Biochemist: The target is the protein with UniProt accession Q9VHN3: MDPDDDLVLENEAEEIERLQLPEELKKPIDPEEEDERVARIEFNCSGCEMHEMVHYFGRKPPFALGVIYPEDNYVMRDPFQPPPPRWQSKPEYYIAMGTKCSICSKTVCKDPGCSFYYTASFCLPCGKEELKNWPPEAQARIRKQMSVSQGRQT

The starting design is a minibinder of 102 residues: DPSETVIVIIVGDDPEELEEALEEIVEEAERLSAEWIKRKIDGRIIVLVRNLWERDAERIAELAEELAEELGVEVVVEIVEGLSQQEALRLAWELLMELEEE

How does it sit on the target?

Structural biologist: All the structures and binding effects here are computed predictions, not laboratory measurements. The binder's second strand runs along a target loop, with Lys38 and Lys40 making backbone hydrogen bonds to target Ile68 and Gly66. From its third helix, Gln85 hydrogen-bonds to target Tyr69 and Leu89 rests against target Tyr94. In a binder loop, Ser33 meets target Tyr118, and Glu35 forms a salt bridge with target Lys110.

Biochemist: With Ser33→Ile in that binder loop, does it hold onto the target any differently?

Structural biologist: Yes, it is predicted to lose hold. Serine sits against target Tyr118, but the variant has no reliable placement, so its contacts are unknown. A larger, branched side chain may crowd this spot.

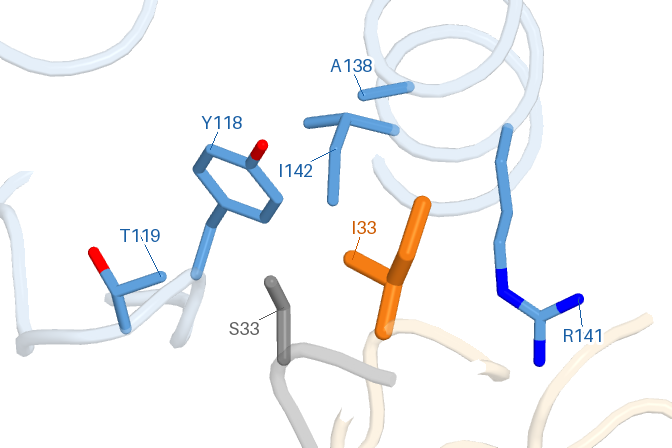
Ser33→Ile near target Tyr118, Thr119 and Arg141, with the old side chain gray, the new one orange and target residues blue. Dashes in these pictures mark polar contacts in a single prediction; the text follows the consensus of the predictions, so the two can differ.

Biochemist: Is binding lower or higher after Lys38→His, in the second strand?

Structural biologist: Lower, by prediction. Lysine both pairs its backbone with target Ile68 and leans against it, while histidine leaves the complex uncertain. A polar ring may be a poor neighbour for that aliphatic side chain.

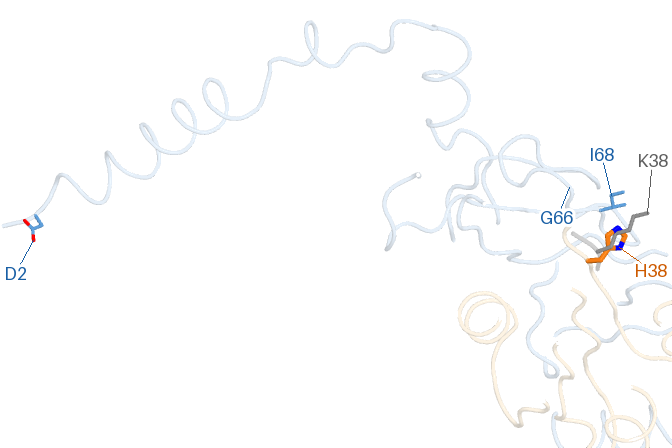
Lys38→His beside target Asp2, Gly66 and Ile68.

Biochemist: Tighter or looser binding after Lys38→Phe?

Structural biologist: Looser, as modelled. Again no dependable arrangement emerges to compare with lysine's contact on target Ile68. Phenylalanine is hydrophobic, so greasiness alone seems insufficient here. The starting design remains the current lead.

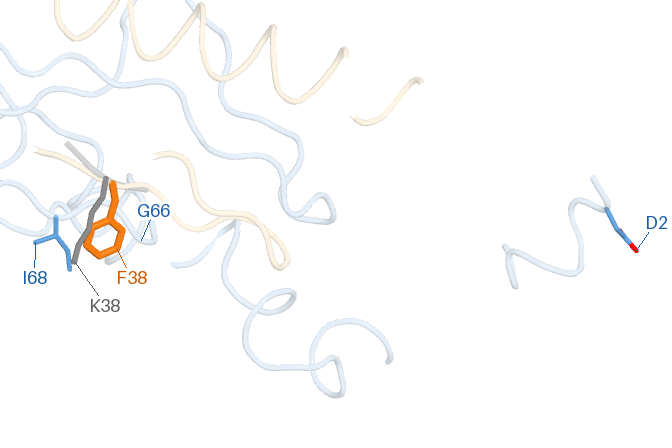
Lys38→Phe beside target Asp2, Gly66 and Ile68.

Biochemist: How does Lys38→Ile affect the thermodynamic favourability of binding?

Structural biologist: Predicted favourability goes up sharply, and this becomes the current lead. Isoleucine keeps the backbone bond and packing with target Ile68. Elsewhere, binder Ser33 gains a backbone bond with target Thr119, while binder Asp56 loses its salt bridge to target Arg141. Isoleucine branches close to the backbone, which favours strands, so it may steady this strand and fit its neighbour better than lysine or either ring.

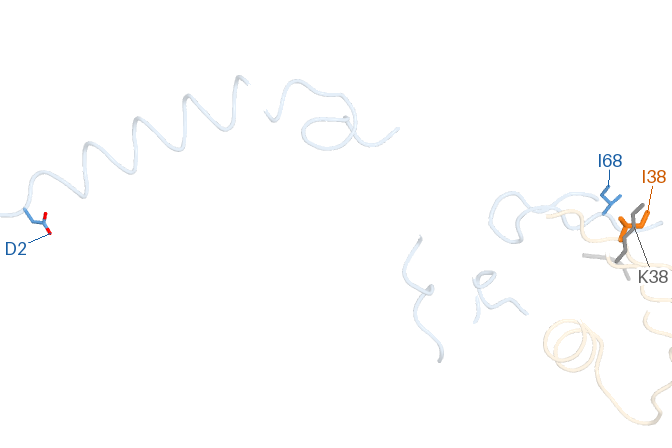
Lys38→Ile with target Asp2 and Ile68.

Biochemist: After Ile41→Asp, further along that strand, does the binder attach better?

Structural biologist: No, it is expected to attach far less well. Isoleucine only grazes target Leu65 and Pro91, and aspartate only grazes target Ser89, so direct contacts explain little. A charge here may unsettle the strand or the binder's fold. Binder Ser33 also loses its backbone bond with target Thr119.

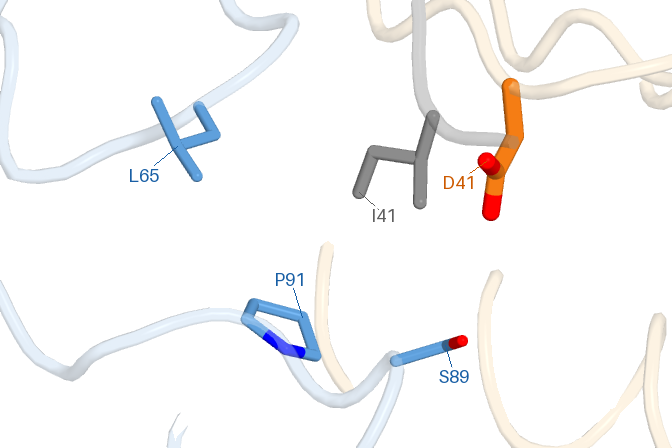
Ile41→Asp with target Leu65, Ser89 and Pro91.

Biochemist: Does Leu89→Tyr, in the third helix, change the binder's hold?

Structural biologist: Yes, the predicted hold is much weaker. Leucine lies against target Tyr94, whereas the tyrosine variant cannot be placed with confidence. Perhaps the space is too small for a rigid ring.

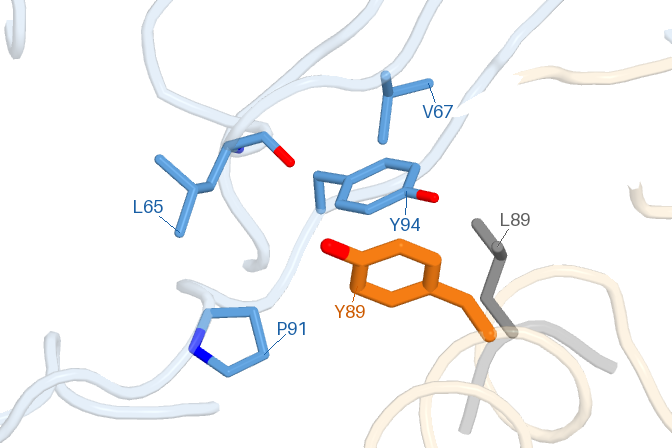
Leu89→Tyr among target Leu65, Val67, Pro91 and Tyr94.

Biochemist: Is binding lower or higher after Leu89→Met?

Structural biologist: Higher in the prediction, so methionine joins Ile38 in the current lead. It touches target Tyr94 less than leucine does, while binder Arg39 gains contact with target Gly66. That doesn't fully explain the gain, but a flexible, unbranched chain may let the surfaces settle together more easily than leucine or tyrosine allows.

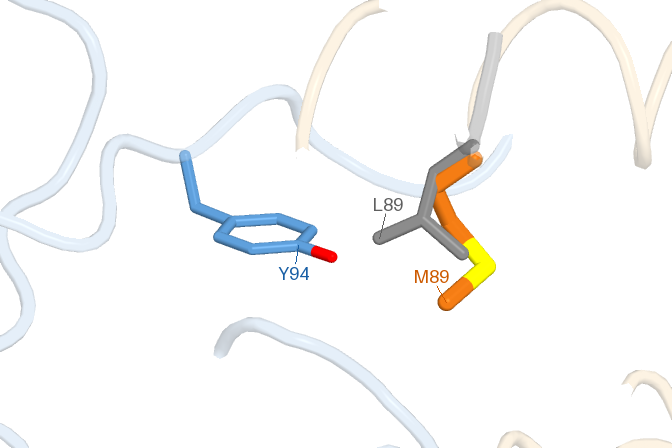
Leu89→Met beside target Tyr94.

Biochemist: Tighter or looser with the loop swaps Ser33→Ala and Glu35→Val together?

Structural biologist: Neither, really, as computed, and the current lead stays. Alanine keeps contact with target Tyr118 and reaches Ile142, but the hydrogen bonds to target Thr119 go. Valine still meets target Tyr117 but cannot form the salt bridge with target Lys110. New contacts, including a salt bridge from binder Asp1 to target Arg152, may compensate. The two swaps' effects can't be separated.

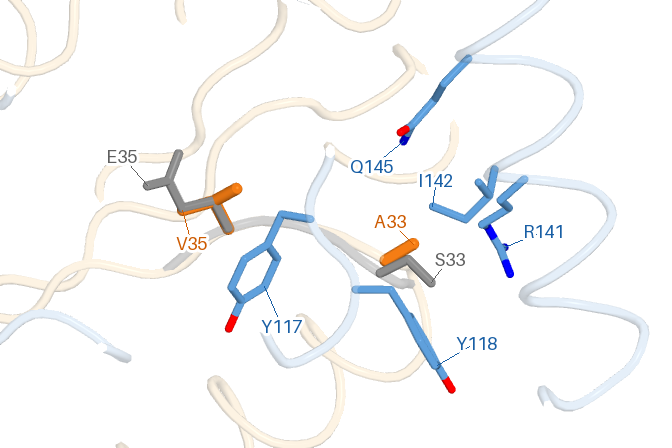
Ser33→Ala and Glu35→Val near target Tyr117, Tyr118 and Ile142, with the old binder laid onto the new pose.

Biochemist: What happens to the favourability of binding when Ser33→Ala comes with Gln85→Trp, in the third helix?

Structural biologist: It goes down steeply in the prediction. Alanine again stays on target Tyr118 without the bonds to Thr119. Glutamine's hydrogen bond and packing with target Tyr69 vanish, tryptophan finds no lasting partner, and binder Trp36 leaves target Ile68 and Tyr69. Since the other alanine variant is tolerated, I suspect the tryptophan, though no variant isolates it.

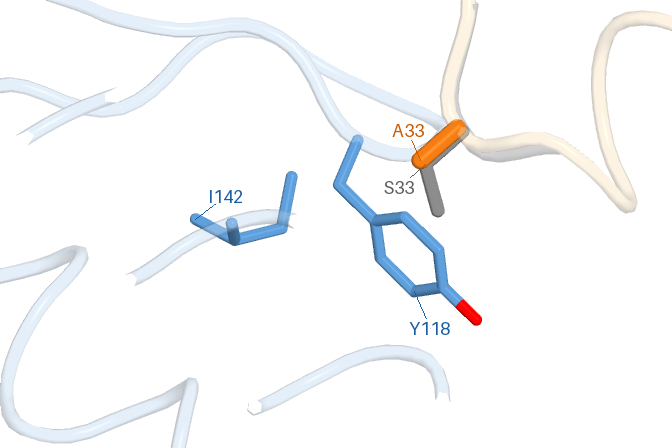
Ser33→Ala near target Tyr118 and Ile142, with the old binder laid onto the new pose.

Biochemist: Does the binder attach better after Lys40→Ser, in the second strand?

Structural biologist: No, modelled attachment is about as before, so lysine stays. Serine keeps the backbone bond with target Gly66, which needs no long side chain. Other shifts may cancel: binder Ile38 loses packing against target Ile68, for instance, while binder Arg55 gains a salt bridge with target Glu137.

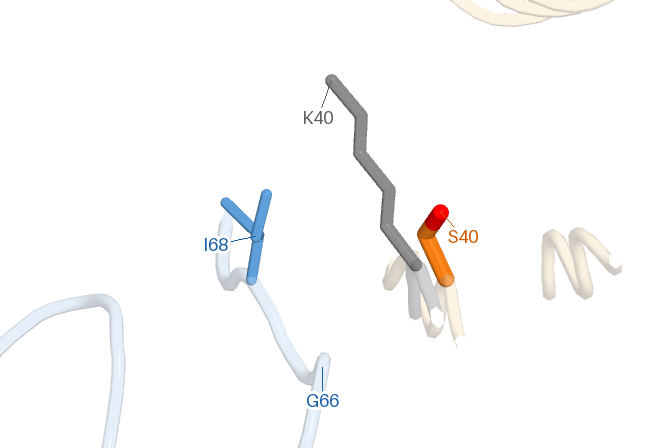
Lys40→Ser alongside target Gly66 and Ile68.

Biochemist: If we swap in Ser33→Gly and Gln85→Glu, does the binder hold on any differently?

Structural biologist: Yes, it is predicted to hold on better, and both enter the current lead. Glycine keeps the backbone bond with target Thr119, giving up serine's additional bond there and its packing against target Tyr118. Glutamate, like glutamine, hydrogen-bonds to and lies against target Tyr69. The backbone of binder Leu32 also gains a bond to target Arg141. Glycine may ease the loop into place, and glutamate may accept the tyrosine's hydrogen bond more strongly, but the credit belongs to the pair.

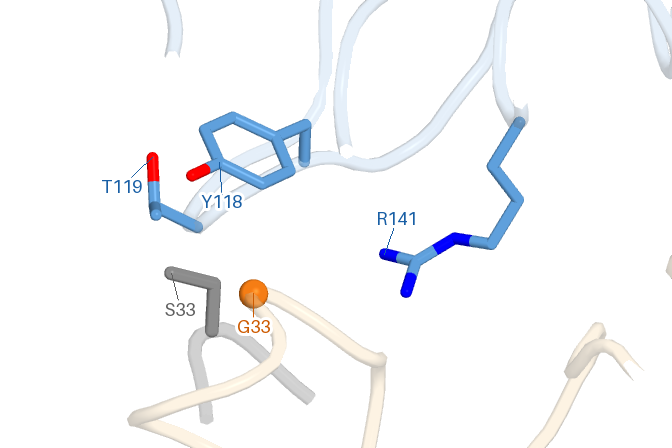
Ser33→Gly near target Tyr118, Thr119 and Arg141.

Biochemist: Is binding lower or higher after Ala34→Tyr, in the same loop?

Structural biologist: Neither; computed binding is essentially the same, and alanine stays. Alanine just brushes target Tyr117 and Arg141, while tyrosine lies against that arginine, as aromatic rings often do. However, binder Leu32 loses its bond to the same arginine, which may offset the gain.

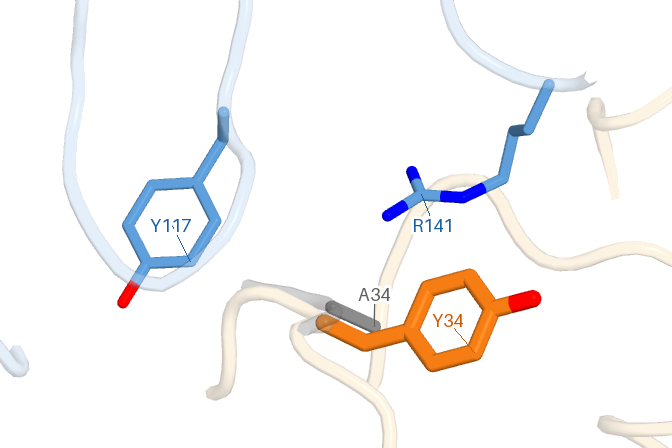
Ala34→Tyr beside target Tyr117 and Arg141.

Biochemist: Tighter or looser after Ile37→Trp, in the second strand?

Structural biologist: Looser, by prediction. Both side chains contact target Tyr69, but with the swap, neighbouring binder Trp36 loses target Ile68 and Tyr69. Binder Glu35 also ends up near target Glu71, another negative charge. The extra bulk seems to disturb its neighbours without gaining a partner.

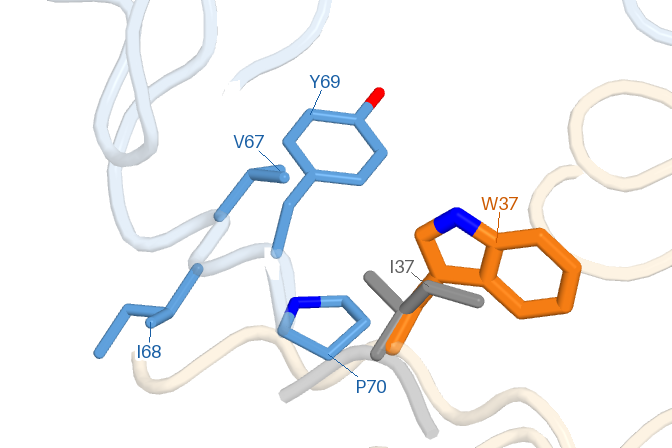
Ile37→Trp with target Val67, Ile68, Tyr69 and Pro70.

Biochemist: How does Trp93→Gln, in the third helix, affect the favourability of binding?

Structural biologist: It is essentially unaffected in the model, so the current lead stands. Tryptophan covers target Lys90 and Pro91. Glutamine keeps only the proline, but binder Met97 picks up the lysine, which may make the large ring dispensable.

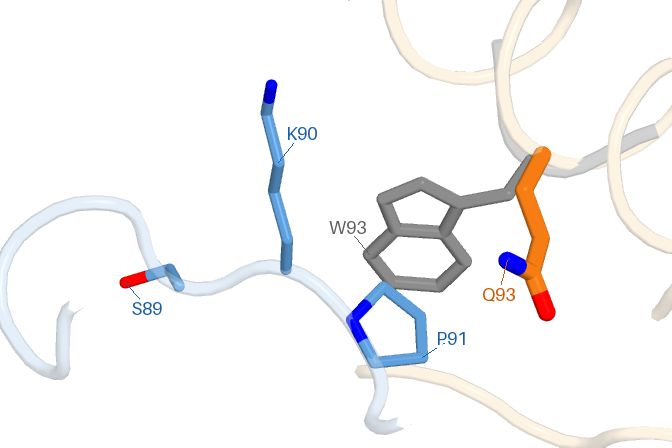
Trp93→Gln near target Ser89, Lys90 and Pro91.

Biochemist: Which design comes out best overall?

Structural biologist: The one carrying Ser33→Gly, Lys38→Ile, Gln85→Glu and Leu89→Met. Its interface is confidently modelled, and it is predicted to bind far better than the start: DPSETVIVIIVGDDPEELEEALEEIVEEAERLGAEWIIRKIDGRIIVLVRNLWERDAERIAELAEELAEELGVEVVVEIVEGLSEQEAMRLAWELLMELEEE

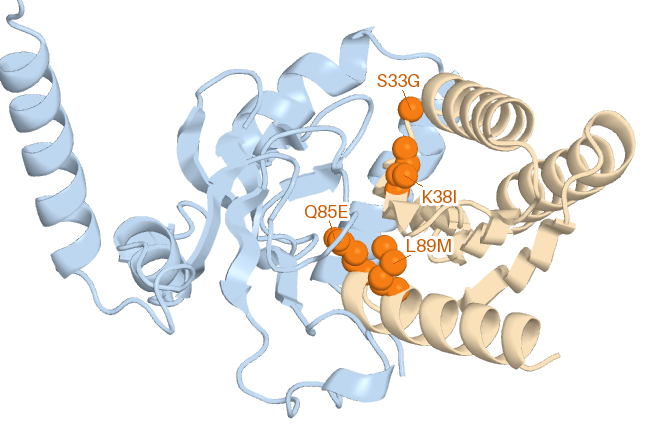
The whole final complex, with the target pale blue, the binder pale orange and the side chains that differ from the start as orange spheres.

Biochemist: So what does this target want from a binder?

Structural biologist: The predictions favour a strand whose positions 38 and 40 pair through the backbone with target Ile68 and Gly66, supported by binder Trp36, Ile37 and Arg39. Position 38 does best with isoleucine, hydrophobic and suited to strands, while 40 accepts lysine or serine. In the binder's third helix, they favour flexible methionine at 89 and a hydrogen-bonding partner for target Tyr69 at 85, whereas 93 tolerates glutamine. Glutamate at 85 does well together with glycine at 33, whose backbone meets target Thr119.

On the binder, they argue against rings at 38 or 89, isoleucine at 33, tryptophan at 37, aspartate at 41 and probably tryptophan at 85. Overall, they favour side chains that fit around the backbone pairing over added aromatic bulk.